Interviewer: The target is the ribosomal processing cysteine protease Prp, from the Terrabacteria group: MIKVFIKNNSITLKGHANFADYGKDIVCASVSSIIITSVNNMMSIDEDAVKYSDDGNTLIVEIVKEDKLVYRLFDNLKELLTDLSKDYPKNIRIESEE

The starting design is an 80-residue minibinder: MKLVEAFLKEIEKQLTPEQRERNAAAFEEAKKLFEEQEKLIASEEIFPDELKKISRKAVAIVIKLAEENGIYISFSSLLR

Predicted starting complex, target first:
């Protein structure tokens, strides 16, 4: 299971990233696609406005500058992950305190 | 380029020549959608609904490719 912690200016994902034996994990492929494309888009606006890190267990995407367009793209990332959790509720869960 | 090109290259690397040929049209469609997404962002007039639709289409193609071909996607291999 992938757990997604959503905050105003950061998203943290924890889960299967370090498991060699995931085989046909469509949720992992979906999450990877969403994160990579979203980070790429934010970096195309301002390479210094977003930071990301992955230590194999925890992936963090963090907004470090206030940029209107970058935050709009970050909101889009939140929506994509939320939609994914509705499609695969057994495999991905949003754990934010809204 | 950067992360999207590396991502697509990693997926392509895991395909056999036969799988690459079979999925060539899907790969080109995904590339086109990612390029359209980048153009929309660059235009300074980001329309939330359009960006979301393009993003969902591009992601759906990649998911289908991964599912049909048993592809492994790792964050750590793409962050280098």
């Amino acid at each position: 299971m992938i757990k997604v912690f959503i905050k105003n200016n950061s998203i943290t994902l924890k889960g299967h990233a370090n498991f060699a034996d995931y085989g046909k994990d469509i949720v992992c492929a979906s999450v990877s696609s969403i994160i990579i494309t979203s980070v790429n888009n934010m970096m195309s606006i301002d390479e210094d406005a977003v930071k990301y890190s992955d230590d194999g267990n925890t992936l963090i995407v963090e907004i470090v500058k206030e940029d209107k367009l970058v935050y709009r793209l970050f909101d889009n990332l939140k929506e994509l992950l939320t939609d994914l959790s509705k499609d695969y509720p057994k495999n991905i869960r949003i754990e934010s305190e809204e | 380029m950067k992360l999207v090109e590396a991502f697509l290259k990693e997926i392509e690397k895991q395909l056999t020549p036969e799988q690459r040929e079979r999925n060539a049209a899907a790969f080109e469609e995904a590339k086109k959608l990612f390029e359209e997404q980048e153009k929309l962002i660059a235009s300074e007039e980001i329309f939330p609904d359009e960006l979301k639709k393009i993003s969902r289409k591009a992601v759906a193609i990649v998911i289908k490719l991964a599912e049909e071909n048993g592809i492994y996607i790792s964050f750590s291999s793409l962050l280098r």

What is the site like?

Designer: It is largely helical, including the stretch from target Ile26 to Ile45, and bordered by strands and loops. The starting design has no reliable placement there. All the structures are computed, and every effect on binding is read from their scores rather than measured.

Interviewer: What does Leu79→Phe do, in a binder loop?

Designer: Predicted affinity is about the same. Neither version settles into a dependable pose, so contacts offer no explanation. Leucine stays.

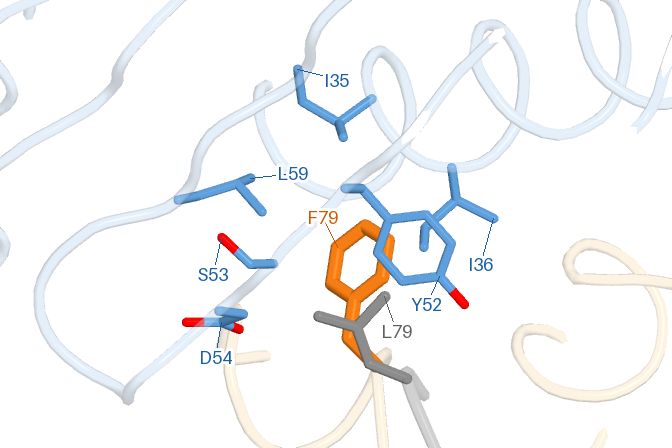
Leu79→Phe near target Ile36, Tyr52 and Leu59, with the old side chain gray, the new one orange and target residues blue. Here and below, any dashes link polar atoms that lie close in one sampled model; the text goes by what most predictions agree on, which may be fewer bonds.

Interviewer: And Leu79→Met?

Designer: The predicted effect is neutral. The flexible methionine rests against target Tyr52, but that contact brings no clear advantage, and the parent sequence stands.

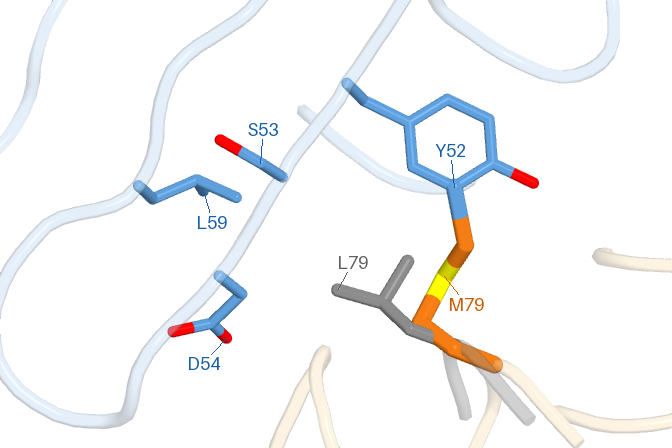
Leu79→Met beside target Tyr52, Asp54 and Leu59.

Interviewer: What about Met1→Leu, at the binder's N-terminus?

Designer: This mutant is level with the parent sequence by the score. Swapping one greasy side chain for another leaves the pose uncertain, so methionine remains.

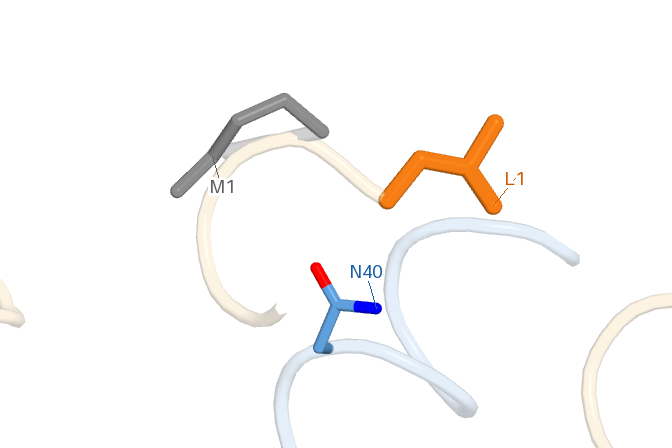
Met1→Leu with target Asn40.

Interviewer: How does Ile41→Tyr fare in the binder's second helix?

Designer: It is predicted to bind more weakly and is dropped. The larger, more polar ring may fit poorly, but with neither complex reliably placed, that is a guess.

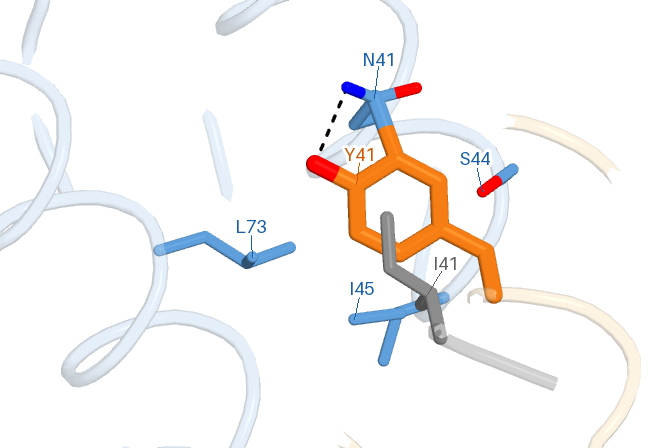
Ile41→Tyr among target Asn41, Ser44, Ile45 and Leu73.

Interviewer: And Pro48→Asp, in the third helix?

Designer: Predicted affinity is higher. With proline there was no settled pose; now aspartate forms a salt bridge with target Arg72 and lies against target Asn76. Pairing opposite charges plausibly fixes the binder's position, though removing proline could also affect the helix. This becomes the parent sequence.

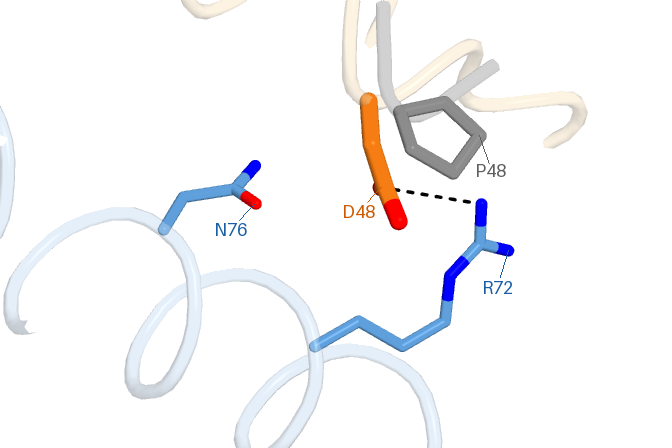
Pro48→Asp with target Arg72 and Asn76.

Interviewer: What happens with Phe7→Leu in the first helix?

Designer: Predicted binding hardly moves. Phenylalanine covers target Ser33 and Ile36, whereas leucine reaches only Ile36. Elsewhere, binder Leu51 meets target Leu73 while binder Ser55 leaves target Leu80, so the changes may cancel. Phenylalanine stays.

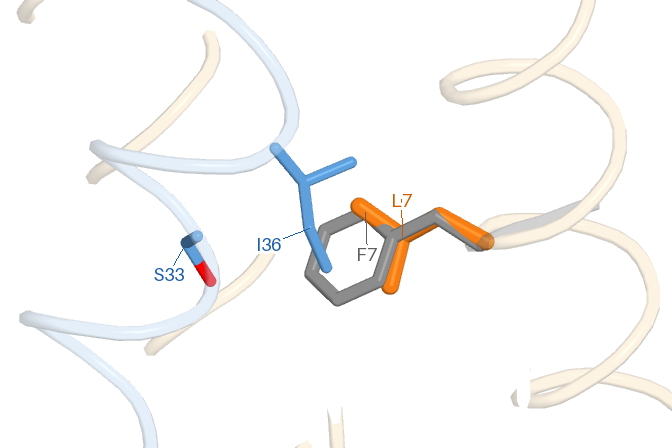
Phe7→Leu beside target Ser33 and Ile36.

Interviewer: And Val4→His, in the same helix?

Designer: The predicted effect is negative. Valine sits against target Thr37 and Asn40, and with histidine the pose becomes unreliable. The ring is probably too bulky for that spot, and it is not kept.

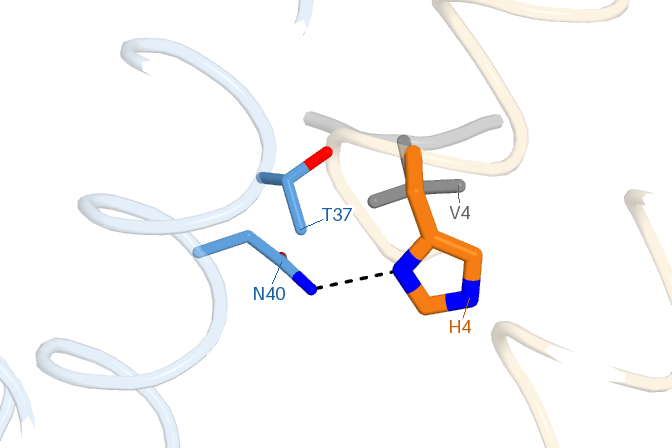
Val4→His with target Thr37 and Asn40.

Interviewer: What does Ile46→Glu do, in the loop before the third helix?

Designer: Predicted affinity is essentially unchanged. Isoleucine contacts target Leu69 and makes a backbone hydrogen bond to target Arg72; glutamate only grazes that arginine, despite their opposite charges. Binder Phe47 takes up contact with target Leu69, Arg72 and Leu73, perhaps compensating. Isoleucine remains.

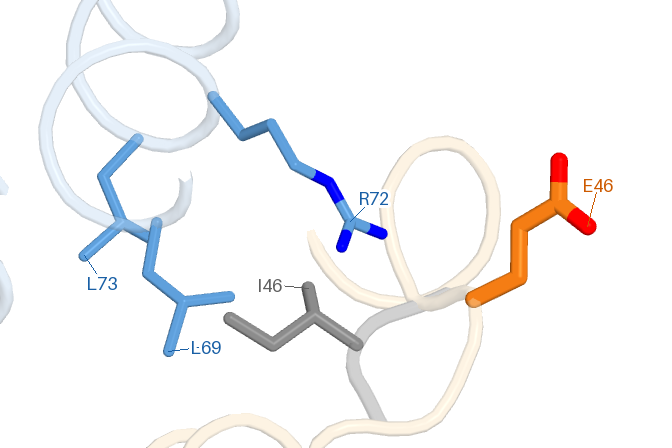
Ile46→Glu near target Leu69, Arg72 and Leu73.

Interviewer: How about Phe34→Val in the second helix?

Designer: The mutant is inferior by the score and is set aside. Phenylalanine leans on target Thr37, and valine leaves the binder without a dependable pose. The short side chain may fail to reach the target, or to support the binder's own core.

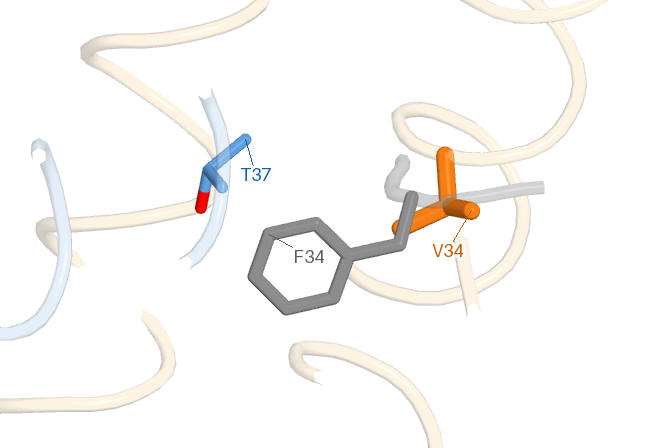
Phe34→Val with target Thr37.

Interviewer: And Leu78→Pro, in the C-terminal loop?

Designer: The predicted effect is negligible. Leucine touches target Ile36, while proline makes no lasting contact, and binder Phe75 loses target Ile35 and Ile36. New contacts, binder Phe7 with target Ser32 and binder Tyr72 with target Tyr22, may offset this. Leucine stays.

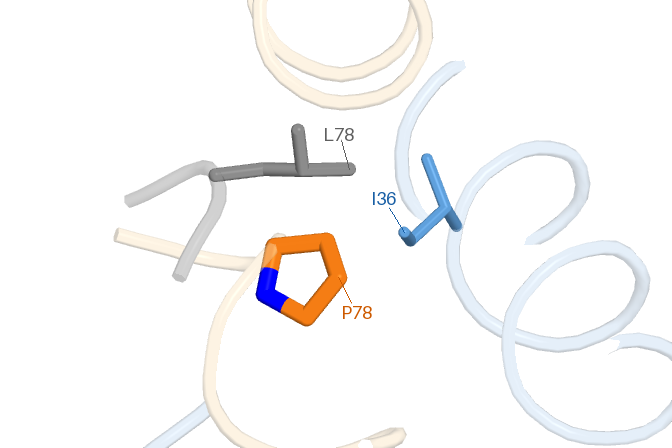
Leu78→Pro near target Ile36.

Interviewer: What comes of Leu3→Phe in the first helix?

Designer: Predicted affinity is lower, so leucine is retained. It nestles against target Val39 and Asn40, with a backbone hydrogen bond to the latter. Phenylalanine makes the placement uncertain, suggesting that a rigid ring does not fit there.

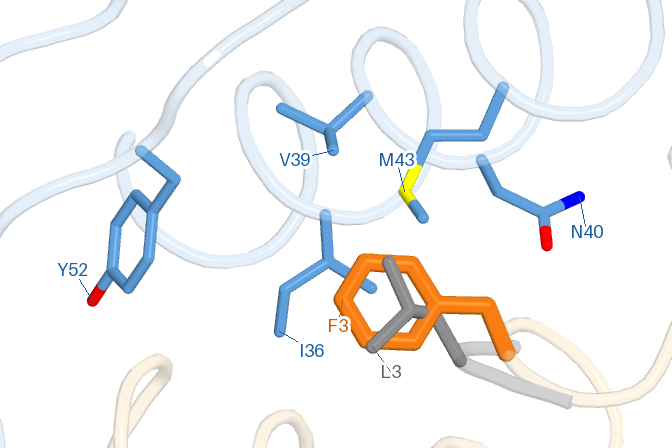
Leu3→Phe among target Ile36, Val39, Asn40 and Met43.

Interviewer: And Ile63→Ala, in the third helix?

Designer: It is predicted to bind far more tightly. Isoleucine contacts target Ile26 and Ser30; alanine keeps both and adds target Ala29. The C-terminal loop also engages further: binder Ile73 makes a backbone hydrogen bond to target Ser32, binder Phe75 meets target His16, and binder Leu79 meets target Ile36. I infer that the smaller side chain lets the binder sit closer. The parent sequence now includes Ala63.

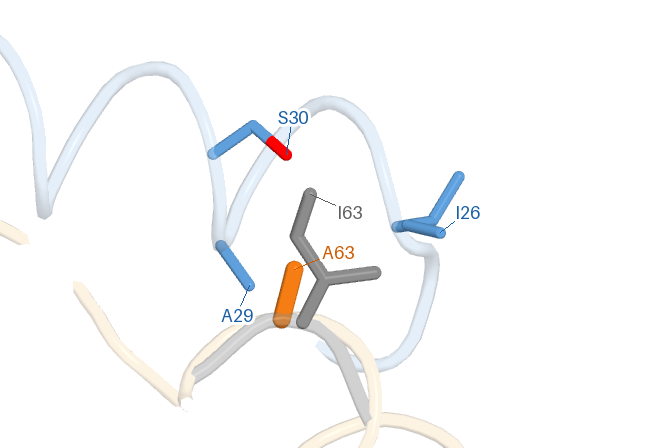
Ile63→Ala against target Ile26, Ala29 and Ser30.

Interviewer: What about Arg80→Gln, at the C-terminus?

Designer: This one is inferior by the score, and arginine stays. Neither residue holds a steady contact with the target, so there is no direct explanation. The effect may be indirect, since binder Phe75 loses target His16, Phe19 and Ser32, although binder Tyr72 gains target Tyr22.

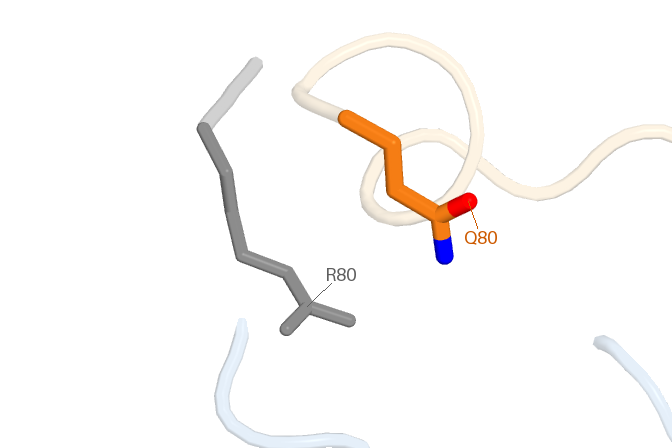
Arg80→Gln, with the old binder laid onto the new pose and no target residue close enough to draw.

Interviewer: How does Phe75→Tyr do in that loop?

Designer: The predicted effect is positive. Both rings lie among target His16, Ser32, Ile35, Ile36 and Leu59. Tyrosine trades target Phe19 for Val31 and adds a hydrogen bond to His16, plus a backbone one to Ser32. Its hydroxyl seems to suit the polar rim of a greasy pocket. Although binder Tyr72 loses target Ala20, the mutation is carried forward.

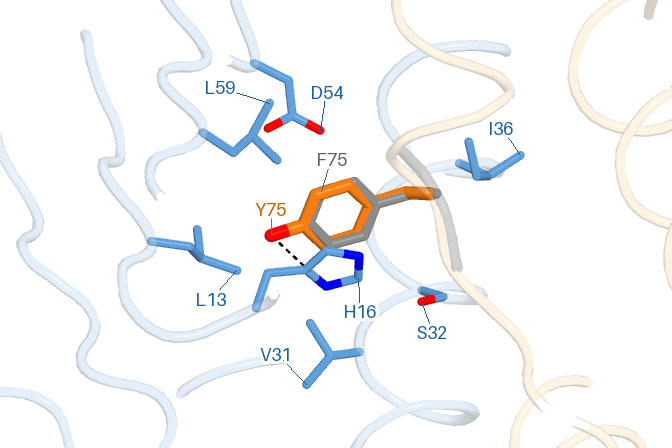
Phe75→Tyr among target His16, Val31, Ser32, Ile36 and Leu59.

Interviewer: And Glu67→Tyr, late in the third helix?

Designer: By the score it is comparable to the parent sequence. Tyrosine keeps glutamate's contact with target Ile26 and adds target Lys24. Binder Ile71 gains a backbone hydrogen bond with target Gly23 and binder Tyr72 meets target Tyr22, but binder Tyr75 stops packing against target His16. The trade appears even, and glutamate remains.

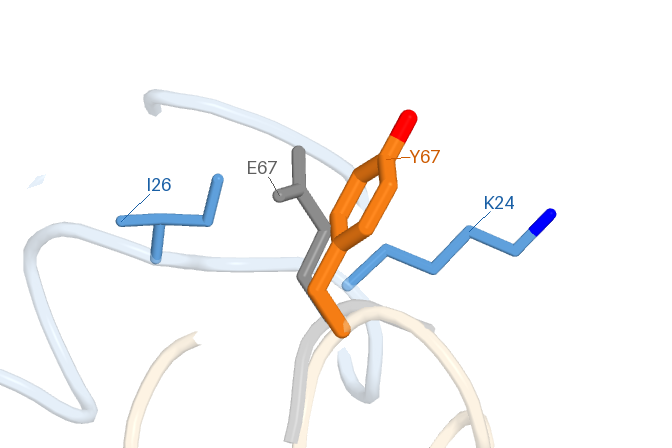
Glu67→Tyr beside target Lys24 and Ile26.

Interviewer: What does Val4→Ser do?

Designer: Predicted affinity is higher, and serine joins the parent sequence. It gives up valine's contact with target Thr37 but stays against target Asn40, keeping the backbone hydrogen bond. Binder Val62 now meets target Ser33 and binder Tyr72 meets target Cys28, while binder Lys2 loses target Asn40 and binder Ile46 loses target Leu69. Together with the histidine result, this suggests that position 4 favors a small side chain.

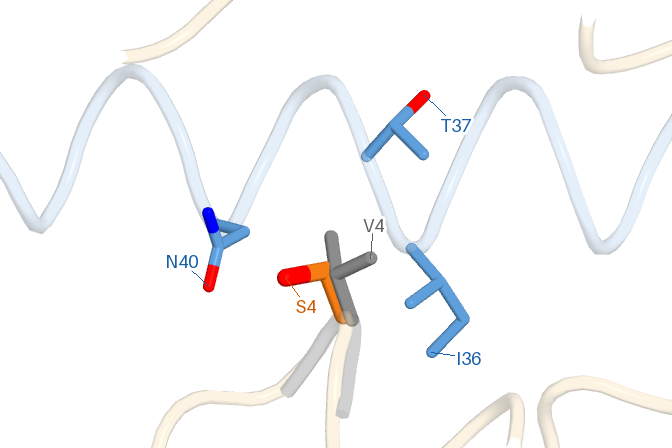
Val4→Ser near target Ile36, Thr37 and Asn40.

Interviewer: And Tyr72→Asn, in the C-terminal loop?

Designer: The mutant is predicted to bind much more weakly and is discarded. Tyrosine rests on target Cys28, whereas asparagine merely brushes target Gly23. Distant contacts shift too, with binder Lys52 leaving target Leu80 and binder Leu51 meeting target Asn76. The broad ring may help seat the whole binder.

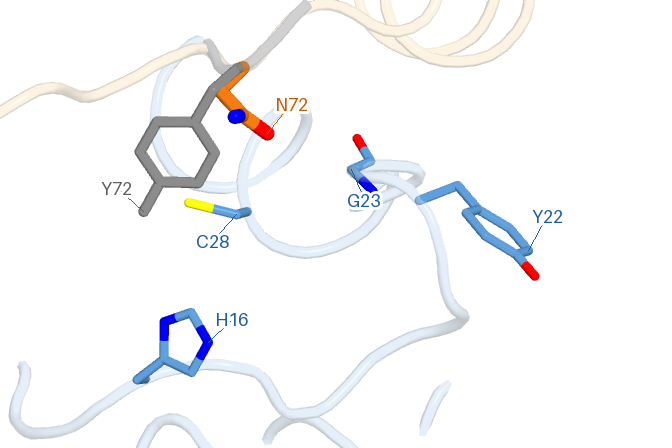
Tyr72→Asn near target His16, Tyr22, Gly23 and Cys28.

Interviewer: What about Ile41→Lys?

Designer: The predicted effect is strongly negative. Isoleucine fits against target Asn41, Ile45 and Leu73, and with lysine no reliable pose remains. A charge is probably costly on this largely greasy patch. Since tyrosine also fared worse, a compact nonpolar side chain seems preferred, and isoleucine stays.

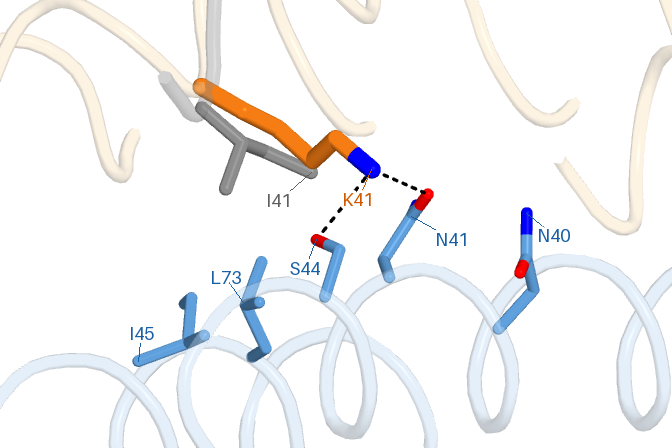
Ile41→Lys among target Asn41, Ser44, Ile45 and Leu73.

Interviewer: And Phe7→Ile?

Designer: Predicted affinity is far lower, so phenylalanine is kept. The ring spans target Ser32, Ser33 and Ile36; isoleucine retains only Ile36, and binder Ser4 loses its hold on target Asn40. Leucine also reached only Ile36 yet was neutral, so lost coverage cannot be the whole story. Isoleucine's branching near the backbone may suit the helix less, or the parent sequence may have become less tolerant.

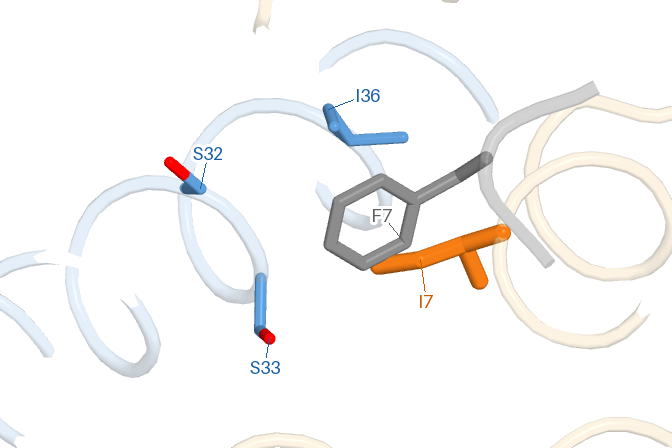
Phe7→Ile beside target Ser32, Ser33 and Ile36.

Interviewer: Which design comes out best overall?

Designer: The one with Pro48→Asp + Ile63→Ala + Phe75→Tyr + Val4→Ser. It is far superior to the start by the score, and its predicted interface is confident.

Its sequence is: MKLSEAFLKEIEKQLTPEQRERNAAAFEEAKKLFEEQEKLIASEEIFDDELKKISRKAVAIVAKLAEENGIYISYSSLLR

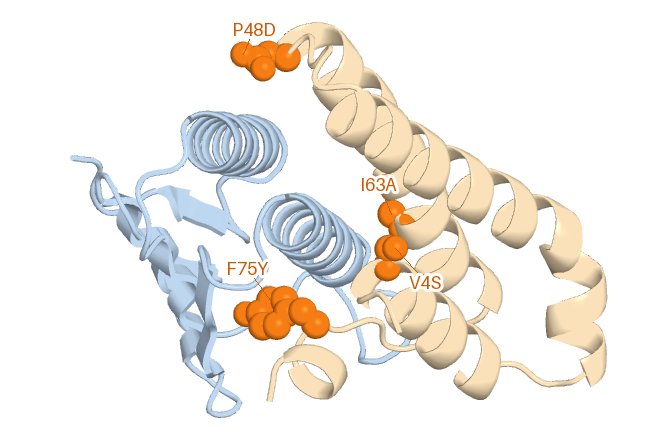
The final complex, with the target pale blue, the binder pale orange and side chains that differ from the start as orange spheres.

Interviewer: So what does this target want from a binder?

Designer: The predictions favor nonpolar cover along the target helix from Ile26 to Ile45. That means binder Leu3 at target Val39 and Asn40, Phe7 at target Ser33 and Ile36, Phe34 at target Thr37, and Ile41 at target Ile45 and Leu73. They favor small side chains at binder positions 4 and 63, facing target Asn40 and Ile26.

In the binder's C-terminal loop they favor aromatic rings: Tyr72 on target Cys28, and Tyr75 among target Val31, Ile35, Ile36 and Leu59, though its hydrogen bond to target His16 does not persist in the final model. They also favor an acid at binder position 48 opposite target Arg72. Binder Lys52 and Arg56 form further salt bridges with target Glu79 and Asp83, but no mutant tests those.

The predictions argue against extra bulk at binder positions 3, 4 and 63, tyrosine or lysine at 41, isoleucine at 7, small replacements for the rings at 34 and 72, and glutamine at 80.